# Side-chain replacements in a minibinder against RsbW

Target, the bacterial serine-protein kinase RsbW: MQAKTIELHLTSNPEMLRVLRAAVQQMCGLAGFAKVDCSKITLAVDEACTNVIKHAYKNRAGLPILVLLKISETHLEVTVQDYGEPAKIESIKPRPLEEIRPGGLGMYIIRSVMDEVAYSHLPDIGNRLVMTKVLPREKKV

Starting binder, 72 residues: SEVDRDLAEIREILENLMKFVPSPNLSILTAKFTTYIDGDGYKVLKLHLIVQTKDGVKNIVEFFAKMVPELQ

Computed backbone of the complex, before any changes:
């Protein structure tokens, strides 16, 4: 199967997350994920974009968000890119569950669902979060 | 061709996702598909949406799917 890529261009209005969730659900279905895993992946991506709105953009609306959805033979890769302020180090590290605080759960959720998570800040450009989930295996023959 | 099959599959995905966009708080005003060859030679399927929130604010949402370049 040829690799499939969709670039999604959104603005930072919270109502636009409905469009994002629809796109992620469809791409996860195309990639062959079970319904429960599609919902979990959608939650992770939704949290990533919520972090952009709240932290990179400080709840300013109308700012650009780029989402790349890529299905290869082995994995689903979702990239969320913004042009805002860099993330704090503590917001990108895992936390123990017993220390959960408001505003600290987003990255924990992302890392609990996705197999790989990579954050970078690109000077004079913005932030990029790459989330990878290995495609589901078929039953053994 | 395989490019044509991939285009049709992605178009179907984009059509399906649009069924889940409308809500009491969000409506689709415009939905337009175009296909073109970009500056790097990739065949592109573009979906251009104009969506409106319940308070009347319009937002542009765009999807781009790039395919393997076709030789002329």
């Amino acid at each position: 199967m040829q690799a499939k890529t969709i670039e999604l261009h959104l603005t930072s209005n919270p109502e636009m997350l409905r469009v994002l969730r629809a796109a992620v659900q469809q791409m996860c279905g195309l990639a062959g994920f079970a319904k429960v895993d599609c919902s979990k992946i959608t939650l992770a991506v939704d949290e990533a974009c919520t972090n952009v709105i709240k932290h990179a953009y400080k709840n300013r609306a109308g700012l650009p968000i780029l989402v790349l959805l890529k299905i290869s033979e082995t994995h689903l890769e979702v990239t969320v890119q913004d042009y805002g302020e860099p993330a704090k180090i503590e917001s990108i590290k895992p936390r123990p569950l017993e220390e959960i605080r408001p505003g600290g759960l987003g990255m924990y959720i992302i890392r609990s669902v996705m197999d790989e998570v990579a954050y970078s800040h690109l000077p004079d450009i913005g932030n990029r979060l790459v989330m990878t989930k290995v495609l589901p295996r078929e039953k053994k023959v | 061709s395989e490019v044509d099959r991939d285009l049709a599959e992605i178009r179907e995905i984009l059509e399906n996702l649009m069924k889940f966009v409308p809500s009491p708080n969000l409506s689709i005003l415009t939905a337009k598909f175009t296909t073109y060859i970009d500056g790097d030679g990739y065949k592109v399927l573009k979906l251009h949406l104009i969506v409106q929130t319940k308070d009347g604010v319009k937002n542009i949402v765009e999807f781009f799917a790039k395919m393997v370049p076709e030789l002329q």

In the starting model, the binder's third strand paired with the target strand carrying Glu7 and His9. The binder's first helix lay against target Lys4 and Ile6 and the helical face from Arg18 to Leu30, while its first two strands reached target Glu15, Met16 and Arg18. Nothing was measured in a laboratory: all structures and effects were computed. Each variant was made from the running best and compared with it.

## E62R

Binder Glu62, in the third strand, made a backbone hydrogen bond with target His9. Following E62R, the binder was predicted to bind far less tightly. No reliable pose emerged. Arginine could make the same backbone bond, so the reversed charge may have been responsible.

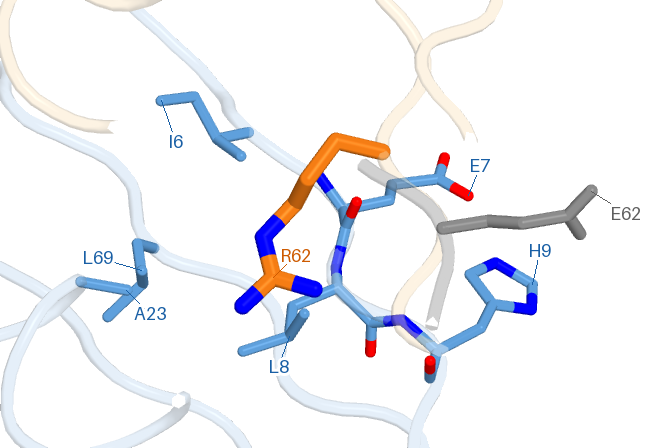
E62R overlaid on the earlier pose, with the old side chain gray, the new one orange and target residues, including Glu7 and His9, blue. The close-ups each come from a single predicted structure, whose polar contacts are dashed; the text follows the consensus of the predictions, so the two can differ.

## L26V

Binder Leu26, in the first strand, rested against target Met16 and Arg18. Where L26V was made, predicted affinity fell sharply. The binder could not be placed with confidence; the shorter, β-branched valine perhaps failed to reach these side chains.

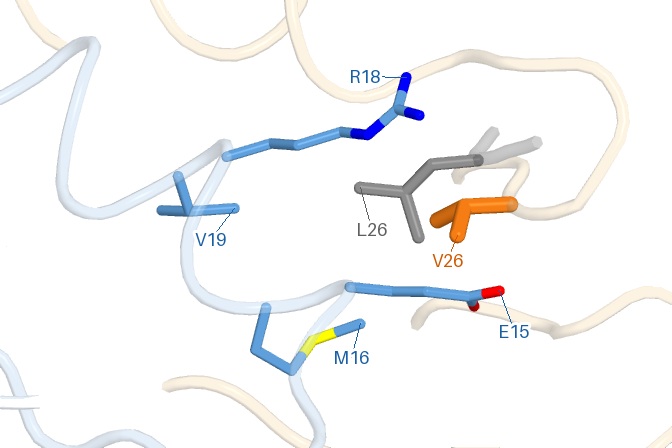
L26V with target Glu15, Met16, Arg18 and Val19.

## D6L

Binder Asp6, in the first helix, formed a salt bridge with target Lys4. The modelled effect of D6L was to reduce binding greatly. The resulting pose was uncertain, but a hydrophobic side chain plausibly suited this polar spot poorly.

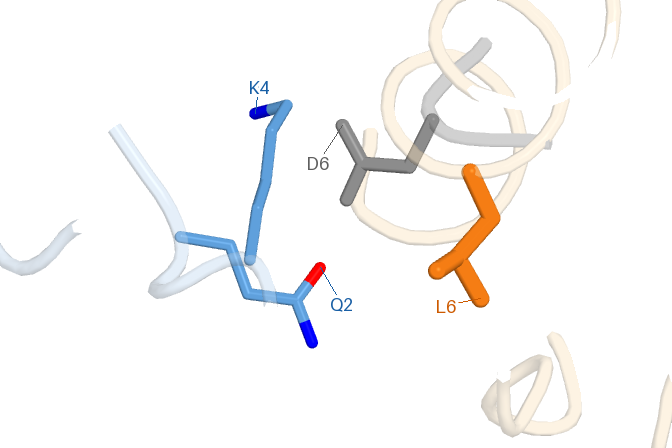
D6L overlaid on the earlier pose, with target Gln2 and Lys4.

## F63S

Binder Phe63, in the third strand, nestled among target Ile6, Leu8, Val19 and Ala23. Incorporating F63S was predicted to reduce affinity severely. No dependable complex was obtained. A small polar serine probably left the hydrophobic patch between the target's strand and helix unfilled.

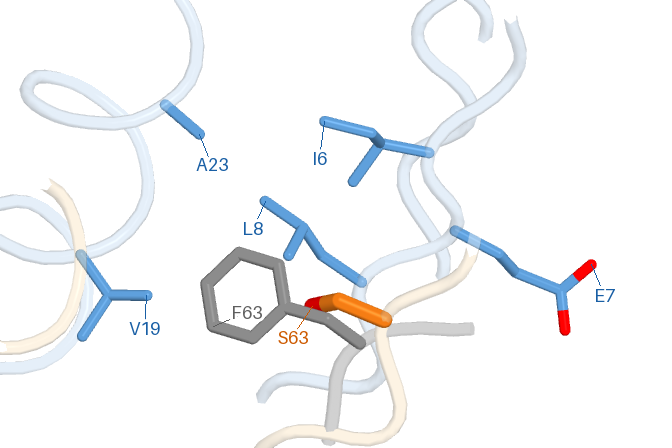
F63S with target Ile6, Leu8, Val19 and Ala23.

## N59D

Binder Asn59, in the third strand, hydrogen-bonded to target Thr11 and Asn13 and touched Met16. Following N59D, the binder was expected to bind much more weakly. Aspartate kept the contacts with target Thr11 and Met16 but lost the bond to Asn13. Its negative charge may have been costly to bury, particularly in the neighbourhood of target Glu15.

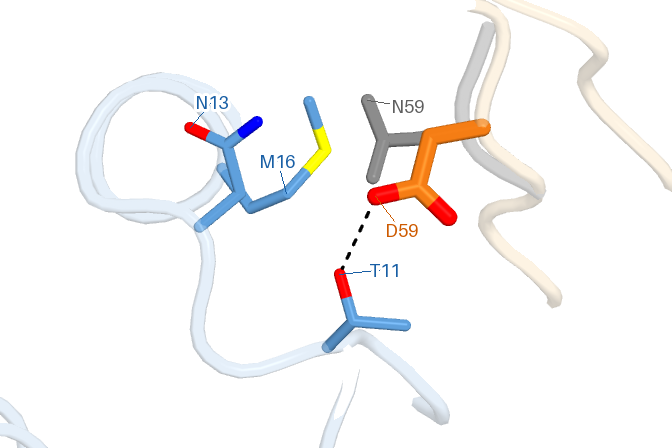
N59D with target Thr11, Asn13 and Met16.

## P22Y

Binder Pro22, in the loop after the first helix, hydrogen-bonded through its backbone to target Arg18. Where P22Y was made, computed affinity dropped steeply. Tyrosine only grazed Arg18, and the pose shifted. Binder Val21 lost its own bond to that arginine, while binder Ile10 and Ile13 parted from target Ile6 and Leu30, respectively. Proline's rigidity had probably held the loop in position.

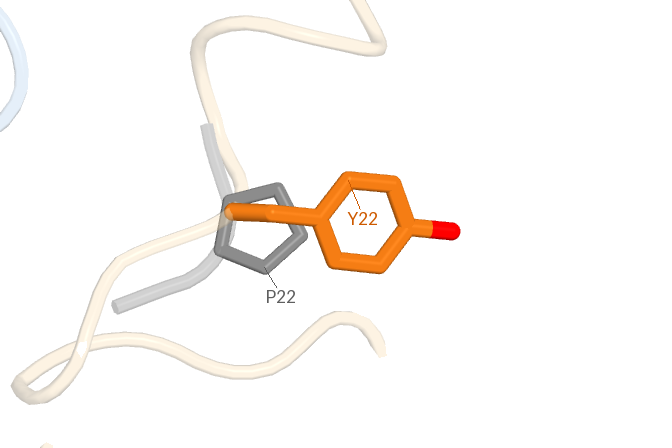
P22Y, with the earlier binder overlaid on the new pose.

## D6N

Binder Asp6, the salt-bridge partner of target Lys4, was replaced by its neutral amide counterpart. Relative to the running best, D6N greatly improved predicted binding, and it was carried forward. Asn6 only brushed target Gln2 and Lys4, so its contacts did not explain the gain. Taken with D6L, the result suggested a preference for a small, polar, uncharged side chain.

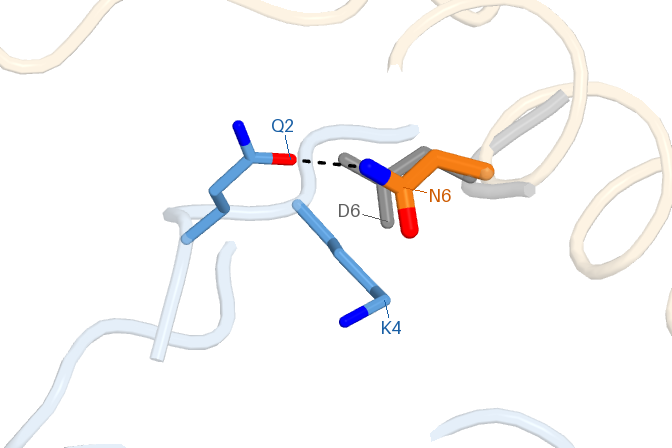
D6N with target Gln2 and Lys4.

## T35M

Binder Thr35, in the first strand, had no persistent contact with the target. Incorporating T35M lowered predicted affinity far below that of the D6N design. Methionine made no lasting contact either, yet the pose moved. An indirect effect on the binder's sheet was possible, since threonine favors strands.

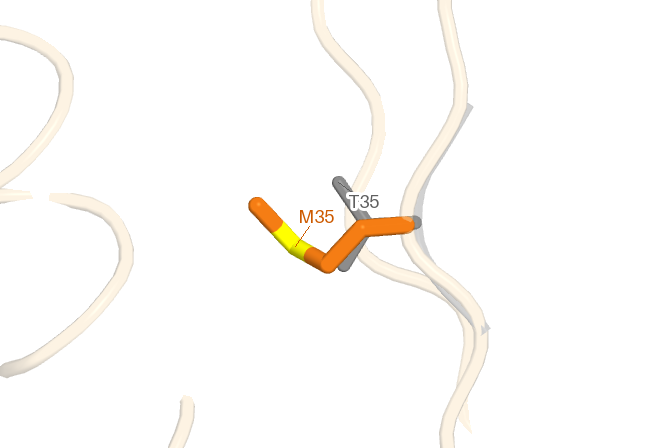
T35M in close-up, with no target residue near enough to draw.

## L17M

Binder Leu17, in the first helix, lay against target Ala22, Ala23 and Gln26 in the running best. Following L17M, the binder was predicted to bind more tightly, and the replacement was kept alongside D6N. Met17 covered target Ala22 and Ala23 without the Gln26 contact, and binder Val61 left target Leu10. Flexible methionine may have fitted the shallow alanine surface better than branched leucine.

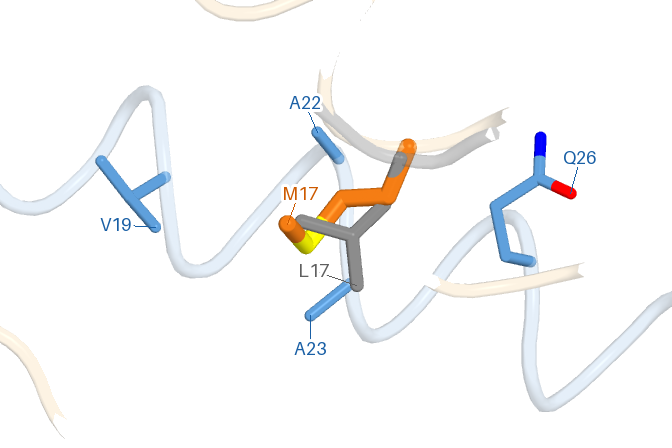
L17M with target Val19, Ala22, Ala23 and Gln26.

## M17Q

Binder Met17, seated on target Ala22 and Ala23, was exchanged for a polar residue of similar length. With M17Q, modelled affinity fell markedly. Glutamine touched target Ala22 and Gln26 but not Ala23. Some packing was gained elsewhere, but binder Glu9 lost its salt bridge to target Lys4, and binder Lys66 its backbone bond to target Thr5. The alanine patch appeared to need a nonpolar partner.

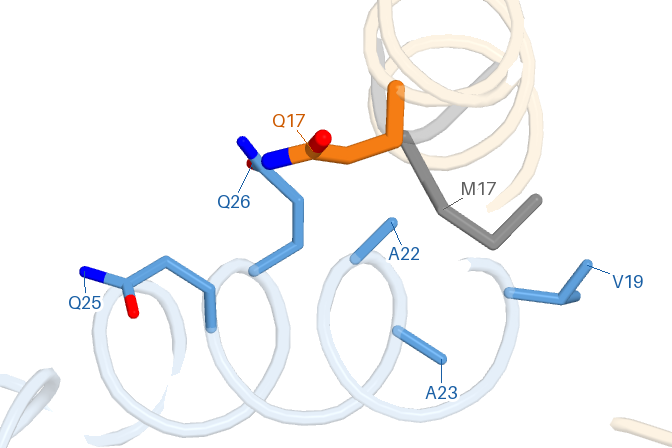
M17Q with target Ala22, Ala23 and Gln26.

## N59T

Binder Asn59 still bonded to target Thr11 and Asn13 and touched Met16. The N59T variant did essentially nothing to predicted binding and was not retained. Threonine lay against target Thr11 and Met16 without the hydrogen bonds, and binder Met67 gained contact with target Ala3. Those bonds thus seemed dispensable, pointing to charge as the problem in N59D, although that variant had a different background.

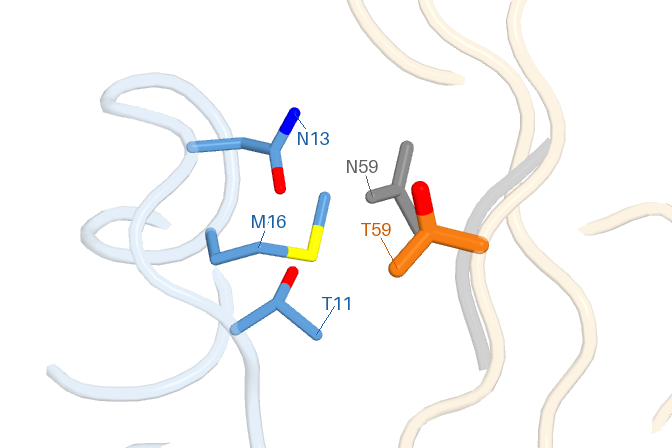
N59T with target Thr11, Asn13 and Met16.

## T53M

Binder Thr53, in the second strand, leaned on target Glu15. Incorporating T53M did not appreciably alter computed affinity, and threonine stayed. Methionine spread across target Asn13, Glu15 and Met16, while binder Glu9 lost its salt bridge to target Lys4. Wider coverage of this largely polar patch apparently brought no net benefit.

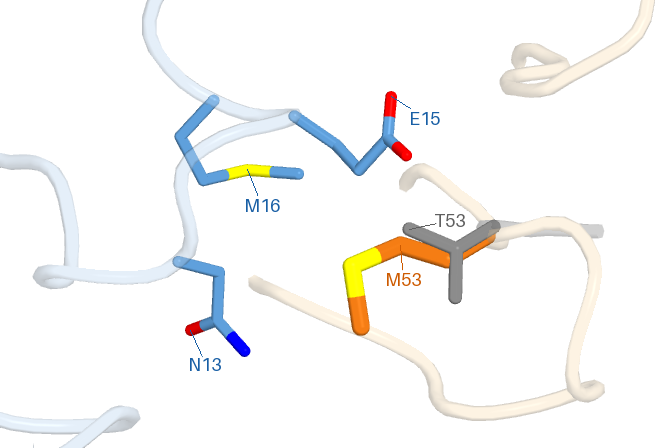
T53M with target Asn13, Glu15 and Met16.

## G39E

Binder Gly39 sat in a loop without stable target contact. Following G39E, the binder was expected to bind about as tightly as the running best, which remained in place. Glutamate did not engage the target either, which probably explained the tolerance.

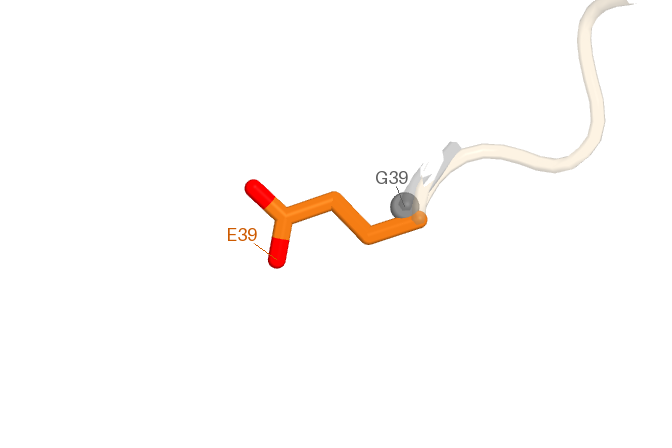
G39E in close-up, with no target residue within drawing range.

## L49M

Binder Leu49, in the second strand, made only glancing contact with target Val19. Where L49M was made, predicted affinity was roughly preserved, and leucine was kept. Methionine had no consistent target contact, suggesting that this position contributed little directly.

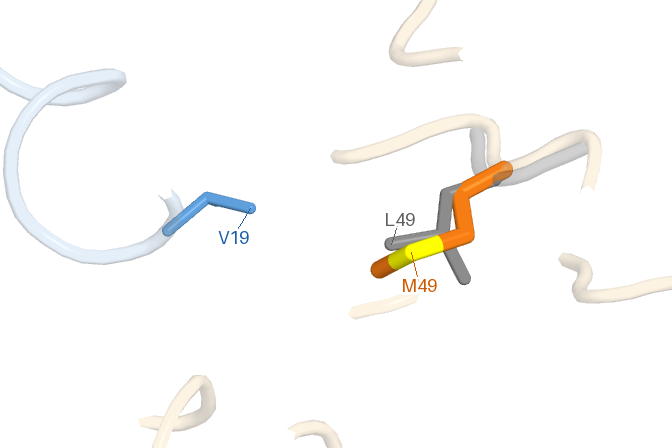
L49M with target Val19.

## I13A

Binder Ile13, in the first helix, pressed against target Gln26, Met27 and Leu30. The I13A variant had almost no effect on modelled binding and was not adopted. Alanine scarcely reached target Gln26 and Met27, and binder Glu9 lost its contacts with target Lys4 and Leu30. New interactions may have compensated: binder Asn6 hydrogen-bonded to target Lys4, and binder Met17 and Met67 met target Gln26 and Ala3, respectively.

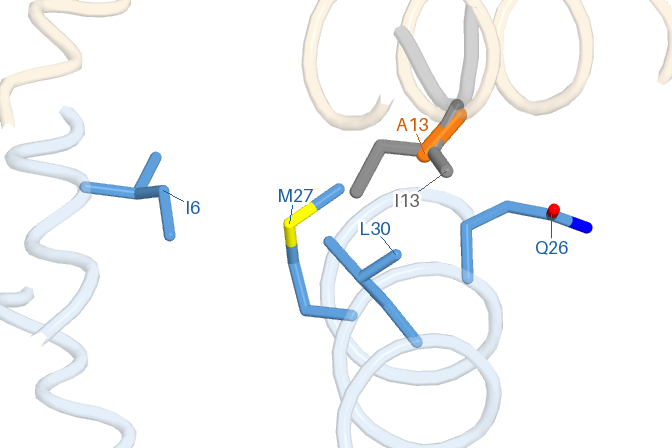
I13A with target Ile6, Gln26, Met27 and Leu30.

## T53Q

Binder Thr53, resting on target Glu15, was replaced by a longer polar residue. Incorporating T53Q left predicted affinity about the same, so the running best stood. Glutamine kept that contact and added a hydrogen bond to target Asn13, while binder Glu9 lost its bridge to target Lys4. The new bond may have done little more than replace one to water.

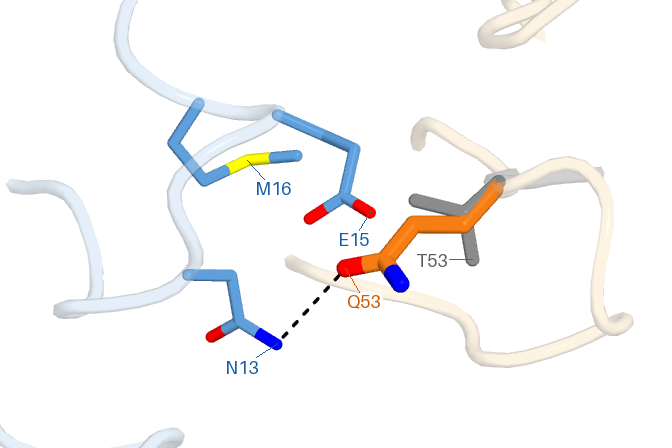
T53Q with target Asn13, Glu15 and Met16.

## E70S

Binder Glu70, in the C-terminal loop, shared a backbone hydrogen bond with target Met1 and lay against Met1, Ala3 and Ser72. Following E70S, the binder was predicted to bind about as tightly as before, and the replacement was not kept. Serine held the backbone bond but shed the packing, which therefore seemed to matter little. Binder Val61 regained target Leu10, and binder Glu9 lost its bridge to target Lys4.

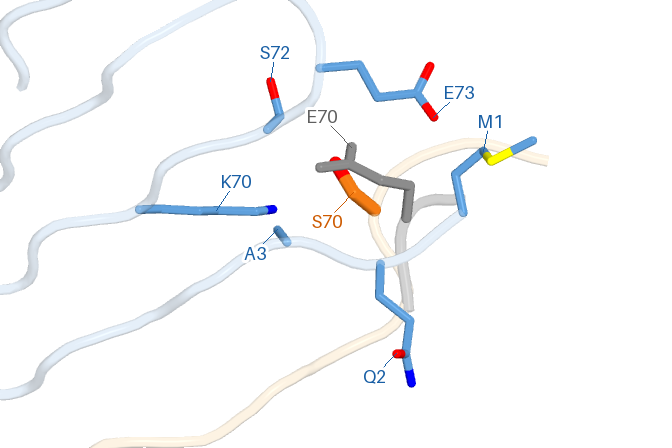
E70S with target Met1, Ala3 and Ser72.

## The resulting design and the target's preferences

The best design overall carried D6N and L17M: SEVDRNLAEIREILENMMKFVPSPNLSILTAKFTTYIDGDGYKVLKLHLIVQTKDGVKNIVEFFAKMVPELQ

It was predicted to bind far more tightly than the start, with a confidently modelled interface. Backbone pairing extended from binder Glu62 and Phe64 through Lys66, Val68 and Glu70, which met target His9, Glu7, Thr5, Ala3 and Met1, respectively.

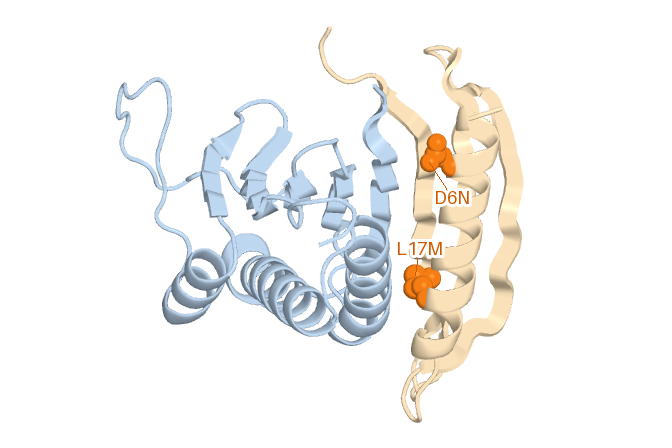
The whole final complex, with the target pale blue, the binder pale orange and the side chains changed by D6N and L17M as orange spheres.

The predictions favored a binder that paired with the target's N-terminal strand and covered the adjacent helical surface with nonpolar side chains. The main supports appeared to be aromatic Phe63 between target strand and helix, methionine at binder position 17 over target Ala22 and Ala23, and binder Leu26 and Pro22 at target Arg18. Beside target Lys4, neutral asparagine was preferred at binder position 6 over both aspartate and leucine.

The predictions disfavored polar replacements at binder positions 17 and 63, valine at 26, tyrosine at 22, aspartate at 59, arginine at 62 and methionine at the non-contacting position 35. They tolerated threonine at 59 and the replacements tried at 13, 39, 49, 53 and 70, where adding or removing contacts made little difference to expected binding.